Q: The target is an HTH domain-containing protein from Bacillota: MTKKFFSEQQQAQLKLNPYVKTVSAKAITYTDEFKEFFIDEYDKGKYPSEIFLDAGFDIEALGPARIRRASNRWRTAYKEHGLTGLEDARKHTSGRPLERELSIEEKY

The starting nanobody, numbered sequentially along its chain, is: QVQLVESGGGLVQPGGRLRLSCAASGFISEIPNVQWYRQSPGTERELVAAIIFAIDRADYGDSVKGRFTISRDNAKTTVYLEMNSLKPEDTATYYCSAVIDSQKYWGRGTQVTVSS

Folding the sequences together gives this model.
Amino acid sequence: MTKKFFSEQQQAQLKLNPYVKTVSAKAITYTDEFKEFFIDEYDKGKYPSEIFLDAGFDIEALGPARIRRASNRWRTAYKEHGLTGLEDARKHTSGRPLERELSIEEKY
Amino acid sequence: QVQLVESGGGLVQPGGRLRLSCAASGFISEIPNVQWYRQSPGTERELVAAIIFAIDRADYGDSVKGRFTISRDNAKTTVYLEMNSLKPEDTATYYCSAVIDSQKYWGRGTQVTVSS
């Protein structure tokens, strides 16, 4: 069964993670730093759930579907557009202006 | 067999301080993050402090921010929670949780009682 919403307690706990940008009952967004961390760890051969767990997330609260969708989205975006595929669309920088380097690839 | 053991709990007066320790034993390769929780009877478990070592960042719940500090020793096998300016509302069983080799472990807890 897929979880529908985060409880208030789950939201409060998720907010403590520095990799979380926003969280509500229905949705969570992540910092660009986490998306880059995810890609780098994925390229090293870690499964998506392991990457989220290592980043301090409660993976049972997120659930496998949410983790899988985020993984697929970020890996696809990175393959197609590199670092800019992971960034806020309003950041218009040529090349790779970020201080961090991303590595690639996917598996859950 | 990885085990987490909390220590350093006890009885302390309001305004006092305690230092909790969370030590990992067994086969230890890496501990990417550690979290401290607390729970009082009749309440749900509350996350009070967390540290992610890869980015050297700690975060604290609003009720303890500015009073609690999380750190670790150089051997990377013991994590501390320094608790200052303790209040009666900090009375709880404190649990550490750590991710070790991409698996989450919990300690059995240590009791902290803040009472005049």

A: All structures and outcomes here come from model predictions, and none from experiment.

Q: True or false: the S102Y variant binds less tightly than the starting design, our baseline.

A: True, it is predicted to bind far less tightly. The binder's Ser102, in CDR3, rests against the target's Glu50 and hydrogen-bonds to its Asp54, both helical residues. With tyrosine, no reliable complex emerges. The ring is probably too bulky to put a hydroxyl where serine does.

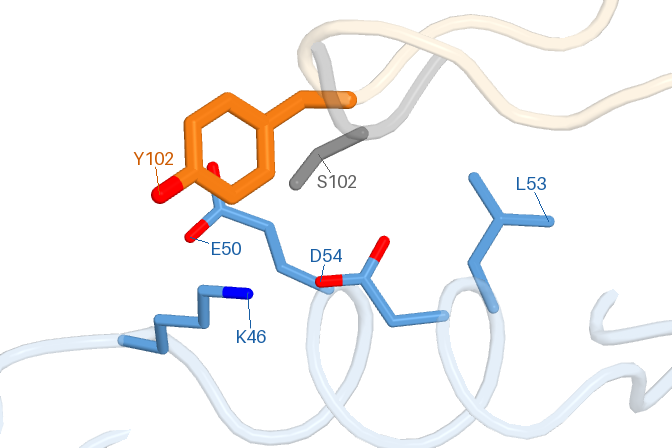
S102Y overlaid on the baseline pose by target Lys46, Glu50, Leu53 and Asp54, with the old side chain gray, the new one orange and target residues blue. These views use one predicted model apiece and draw its polar contacts as dashes; the text counts only contacts that most of the models share.

Q: Would S102T be a gain or a loss for binding?

A: A large predicted loss. Threonine keeps a hydroxyl and adds only a methyl group, yet the binding arrangement becomes uncertain. This suggests that the spot beside the target's Glu50 and Asp54 has little room even for a branch.

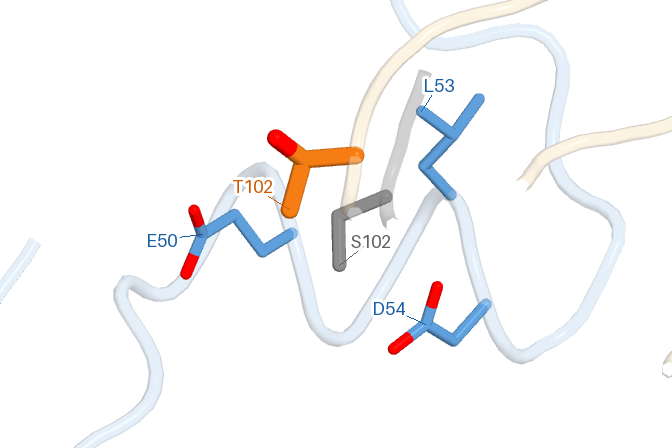
S102T overlaid on the baseline pose by target Glu50, Leu53 and Asp54.

Q: Is it correct to say that K104Y outperforms the baseline?

A: Incorrect; it is predicted to underperform badly. The binder's Lys104 only grazes the target's Leu53, and with tyrosine the nanobody has no dependable placement. So light a contact does not explain so large a drop.

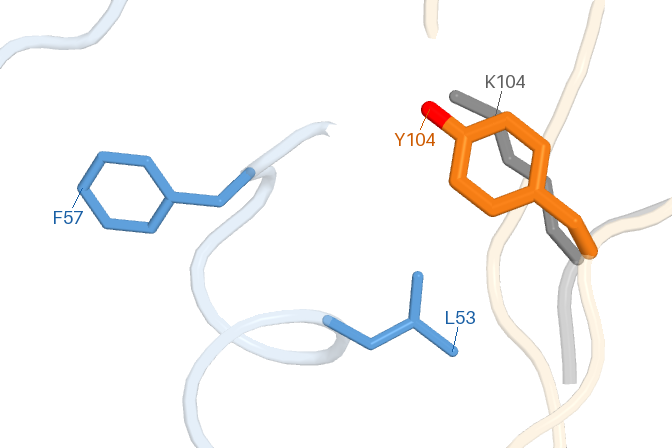
K104Y overlaid on the baseline pose by target Leu53 and Phe57.

Q: Is P32G an upgrade?

A: Yes, a large upgrade in predicted binding, and it becomes the baseline. The binder's Pro32, in CDR1, lies against the target's Asp54. Glycine hardly reaches that residue, and neighboring Asn33 stops leaning on the target's Gly56. Since contacts are lost, the benefit may come from freeing the loop from proline's rigid ring, or from moving that nonpolar ring away from a carboxylate.

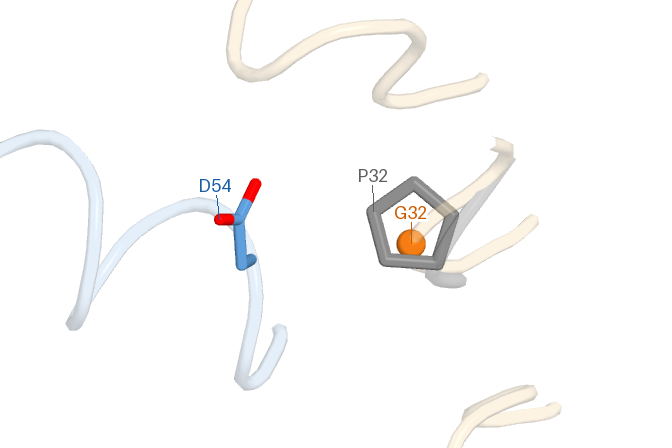
P32G beside target Asp54.

Q: What would you expect N33L to do to binding strength, if anything?

A: Probably weaken it greatly, so Asn33 stays. This CDR1 residue hydrogen-bonds to the backbone of the target's Leu53 and Asp54. Leucine is similar in size but its side chain cannot make such bonds, which may be why the variant has no well-defined docking position.

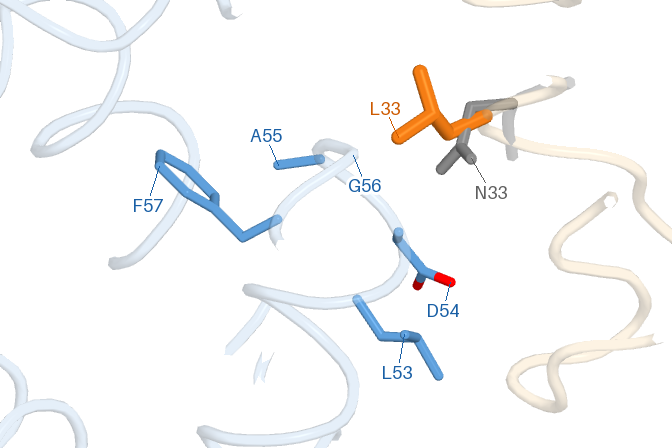
N33L overlaid on the baseline pose by target Leu53, Asp54, Ala55, Gly56 and Phe57.

Q: True or false: A54R binds less tightly than the baseline.

A: False; it is predicted to bind more tightly, and is carried forward alongside Gly32. The binder's Ala54, in CDR2, makes no consistent contact. Arginine reaches across to hydrogen-bond with the target's loop residue Tyr19 and lie against its helical Phe37. A long side chain with a positive tip suits aromatic partners, and the added contacts plausibly account for the gain.

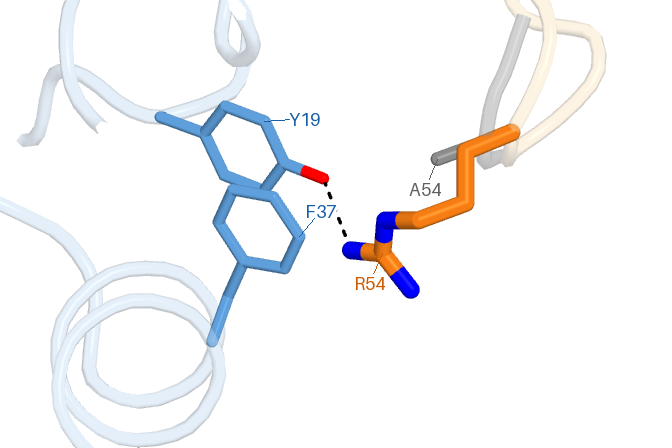
A54R beside target Tyr19 and Phe37.

Q: Would R54I be a gain or a loss?

A: A predicted loss. Isoleucine only brushes the target's Tyr19 and Phe37, giving up arginine's hydrogen bond and close packing. Hydrophobicity alone seems insufficient when the side chain is this short.

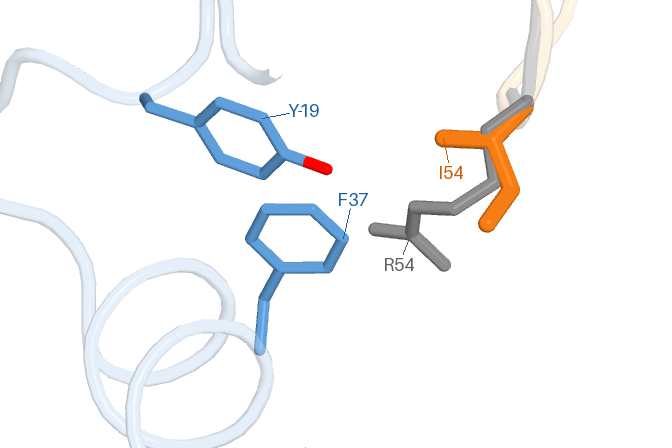
R54I beside target Tyr19 and Phe37.

Q: Is it correct that I55L outperforms the baseline?

A: Incorrect; predicted performance is on par, and Ile55 stays. In CDR2, isoleucine sits against the target's Tyr19, while leucine meets both Pro18 and Tyr19. The binder's Asp59 also settles onto target Leu16, but its Gln35 loses a hydrogen bond to the backbone of target Gly56, and its Ile52 comes off Tyr19. These shifts appear to cancel.

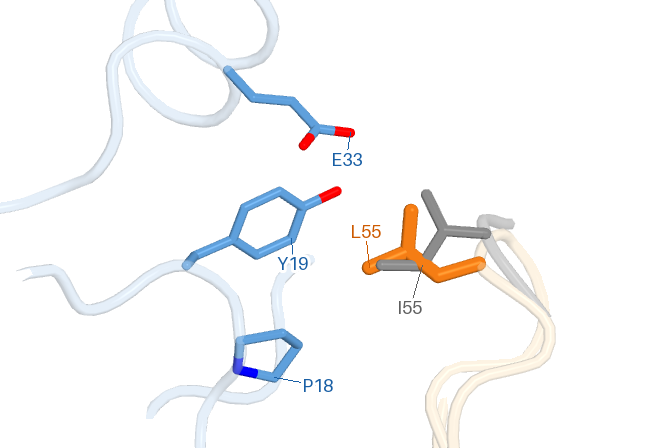
I55L beside target Pro18, Tyr19 and Glu33.

Q: Is R54D an upgrade?

A: No, a steep predicted downgrade. Aspartate loses arginine's hydrogen bond to the target's Tyr19 and scarcely meets Phe37. It is both short and negative, a poor match for an aromatic face, which may explain a larger drop than with isoleucine.

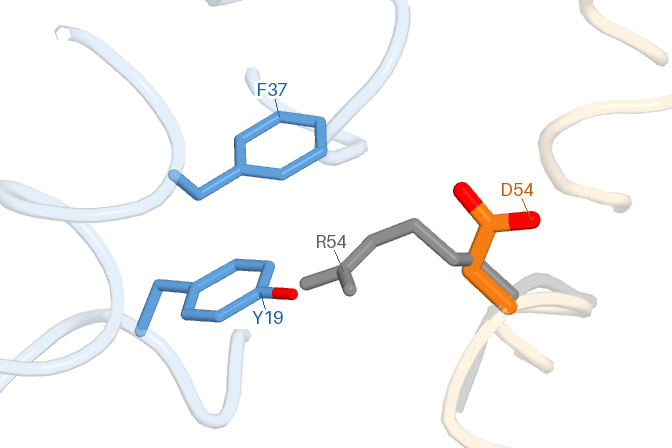
R54D beside target Tyr19 and Phe37.

Q: What would you expect E30D to do to binding?

A: Probably nothing, and the baseline keeps Glu30. Neither acid at this CDR1 position holds a contact with the target, so shortening the side chain leaves the interface much as it is.

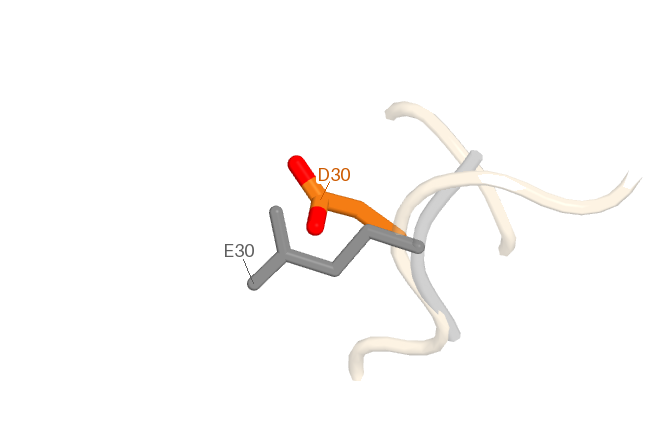
E30D, with no target residue near enough to be drawn.

Q: True or false: S102D binds less tightly than the baseline.

A: True, and by a wide predicted margin. In this baseline, Ser102 hydrogen-bonds to the target's Lys46 as well as Asp54, and rests on Glu50. The aspartate variant yields no trustworthy complex. It might pair with the lysine, but it would also bring negative charge up to two acids and give up serine's ability to donate a hydrogen bond.

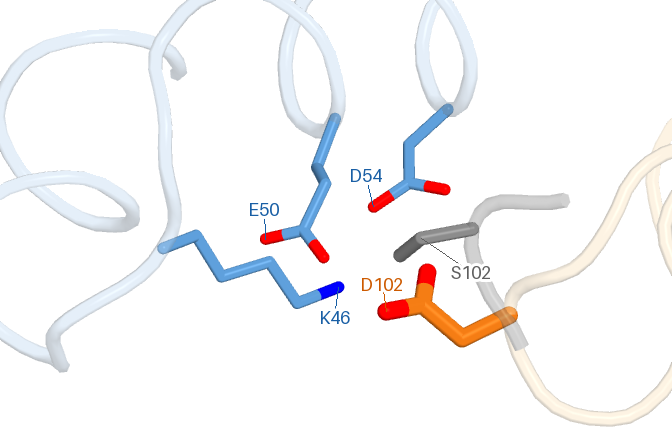
S102D overlaid on the baseline pose by target Lys46, Glu50 and Asp54.

Q: Would D59N be a gain or a loss?

A: A predicted loss. The binder's Asp59, in CDR2, only skims the target's Leu16 and Pro18. Asparagine packs against Leu16 and hydrogen-bonds to its backbone, while the binder's Asn33 regains contact with target Gly56. The contacts do not explain the decline, and they show that an extra hydrogen bond is no guarantee of a better design.

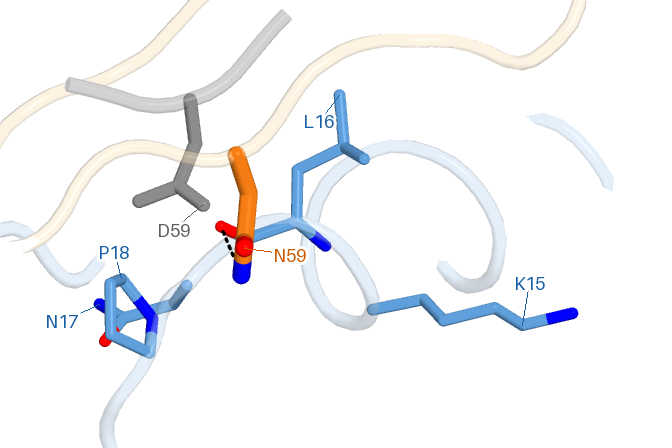
D59N beside target Lys15, Leu16, Asn17 and Pro18.

Q: Is it correct that R54K outperforms the baseline?

A: Incorrect; the two are predicted to be about level, and arginine stays. Lysine still lies against the target's Phe37, though it lacks the hydrogen bond to Tyr19 and comes near the like charge of target Lys44. That suggests the hydrogen bond is dispensable, and that what counts is shared by both residues: a long, positive side chain reaching Phe37.

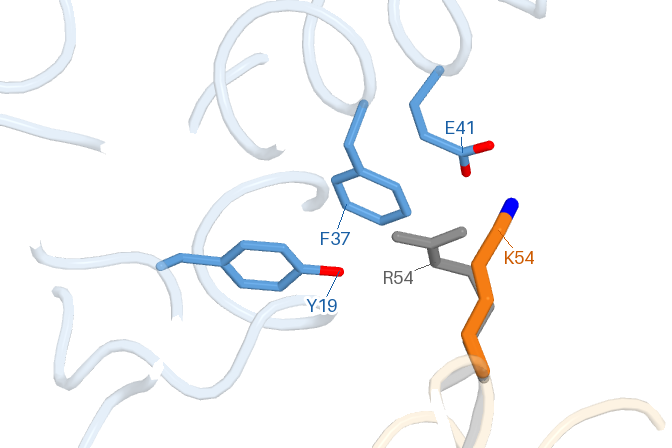
R54K beside target Tyr19, Phe37 and Glu41.

Q: Is G32S an upgrade?

A: Yes, a predicted upgrade, and Ser32 joins Arg54 in the baseline. Gly32 has no lasting contact here, whereas serine nestles against the target's Asp54 and hydrogen-bonds to it. Proline also touches that residue but has no donor to offer. Serine seems to combine freedom from the ring with a suitable partner for the carboxylate.

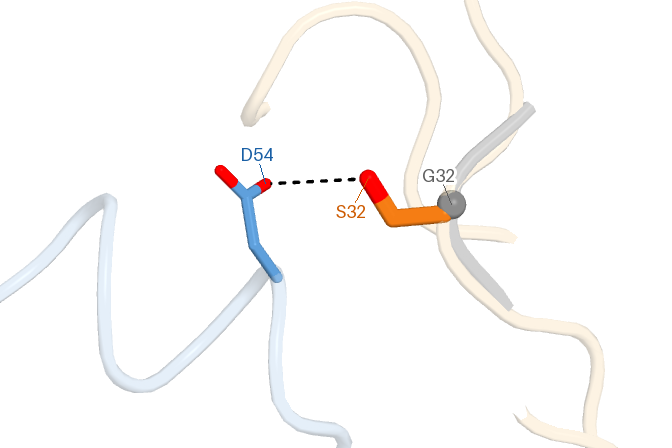
G32S beside target Asp54.

Q: What would you expect D59I to do to binding?

A: Probably very little, so Asp59 remains. Isoleucine turns glancing contacts with the target's Leu16 and Pro18 into real packing. The binder's Ile55 also gains Pro18, and its framework Leu47 gains a backbone hydrogen bond with target Gln13. However, Leu47 comes off Leu16 and the binder's Ile52 comes off Tyr19, so the packing seems mostly redistributed.

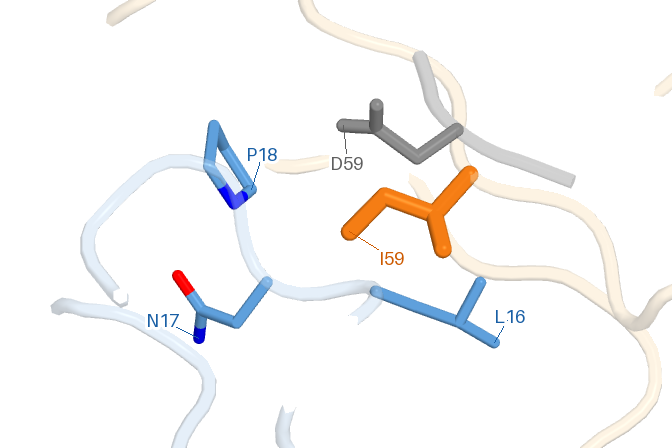
D59I beside target Leu16, Asn17 and Pro18.

Q: True or false: with Ser32 now in place, S102D binds less tightly than the baseline.

A: True, far less tightly in the prediction. Ser102 still rests on the target's Glu50 and bonds to its Asp54, and aspartate again leaves the complex unresolved. The change in CDR1 apparently does nothing to ease the likely repulsion from those acids.

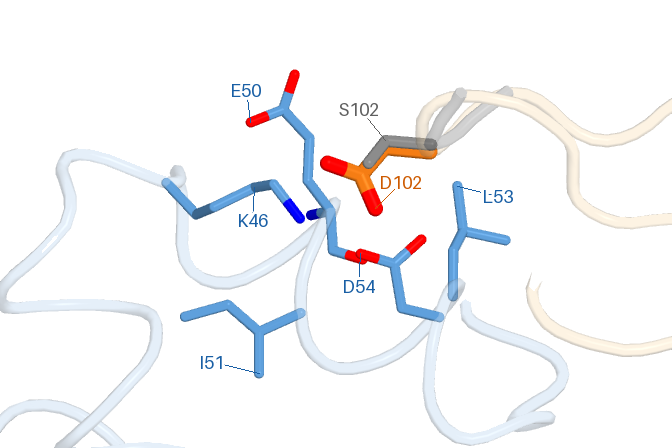
S102D overlaid on the baseline pose by target Lys46, Glu50, Ile51, Leu53 and Asp54.

Q: Would S102P be a gain or a loss?

A: A heavy predicted loss, with no convincing bound position. Proline removes the hydroxyl available to the target's Asp54 and constrains the CDR3 backbone. Taken with tyrosine, threonine and aspartate, this suggests the position needs both serine's small size and its hydrogen bonding.

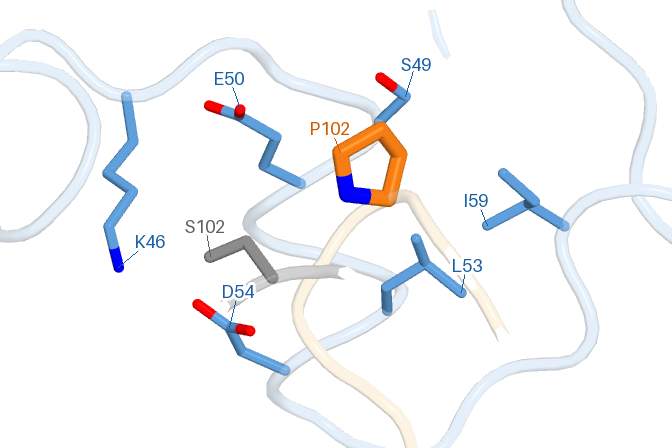
S102P overlaid on the baseline pose by target Lys46, Ser49, Glu50, Leu53, Asp54 and Ile59.

Q: Is it correct that E30S outperforms the baseline?

A: Incorrect; predicted binding is much the same, and Glu30 stays. Serine, like glutamate, makes no steady contact with the target. Neither length nor negative charge seems to matter much here.

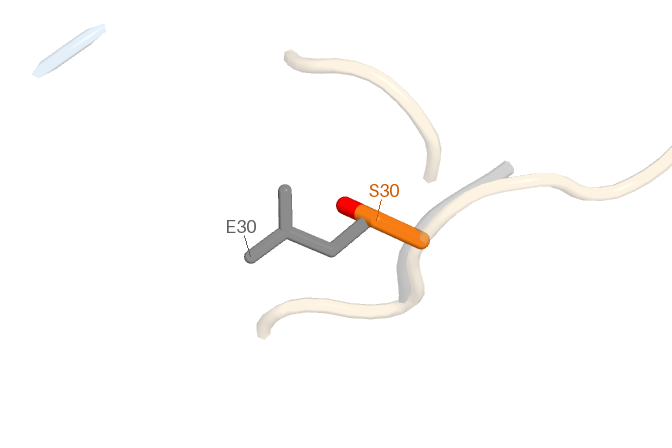
E30S, with no target residue near enough to be drawn.

Q: Which design is best overall?

A: The one carrying P32S and A54R. It has a confidently modelled interface and is predicted to bind far better than the starting design.

Its sequence is: QVQLVESGGGLVQPGGRLRLSCAASGFISEISNVQWYRQSPGTERELVAAIIFRIDRADYGDSVKGRFTISRDNAKTTVYLEMNSLKPEDTATYYCSAVIDSQKYWGRGTQVTVSS

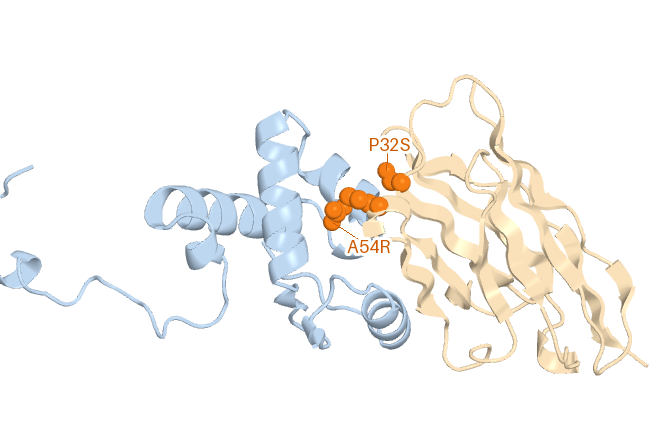
The whole final complex, with the target pale blue, the binder pale orange and the side chains that differ from the start as orange spheres.

Q: What does this target want from a binder?

A: The predictions favor small polar side chains around the target's Asp54. The binder's Ser32 and Ser102 both hydrogen-bond to it, while Asn33 bonds to the backbone of target Leu53 and Asp54, and Gln35 to that of Gly56. Beside them, the binder's Val99 and Lys104 cover Leu53.

At binder position 54, they favor a long, positive side chain, arginine or lysine, that reaches the target's Phe37. Nearby, the binder's Ile52, Ile55 and Arg57 cover the target's Pro18 and Tyr19, and framework residues Glu44, Arg45 and Leu47 meet the helix bearing Gln9, Gln13 and Leu16. Of these six, only position 55 is varied, and leucine serves about equally well there.

The predictions argue against bulk, branching, negative charge or proline at binder position 102, and against proline at 32, leucine at 33, tyrosine at 104 and short side chains at 54, especially an acidic one. Position 30 tolerates both replacements tried, and added contacts at 59 bring no predicted benefit, with isoleucine neutral and asparagine worse.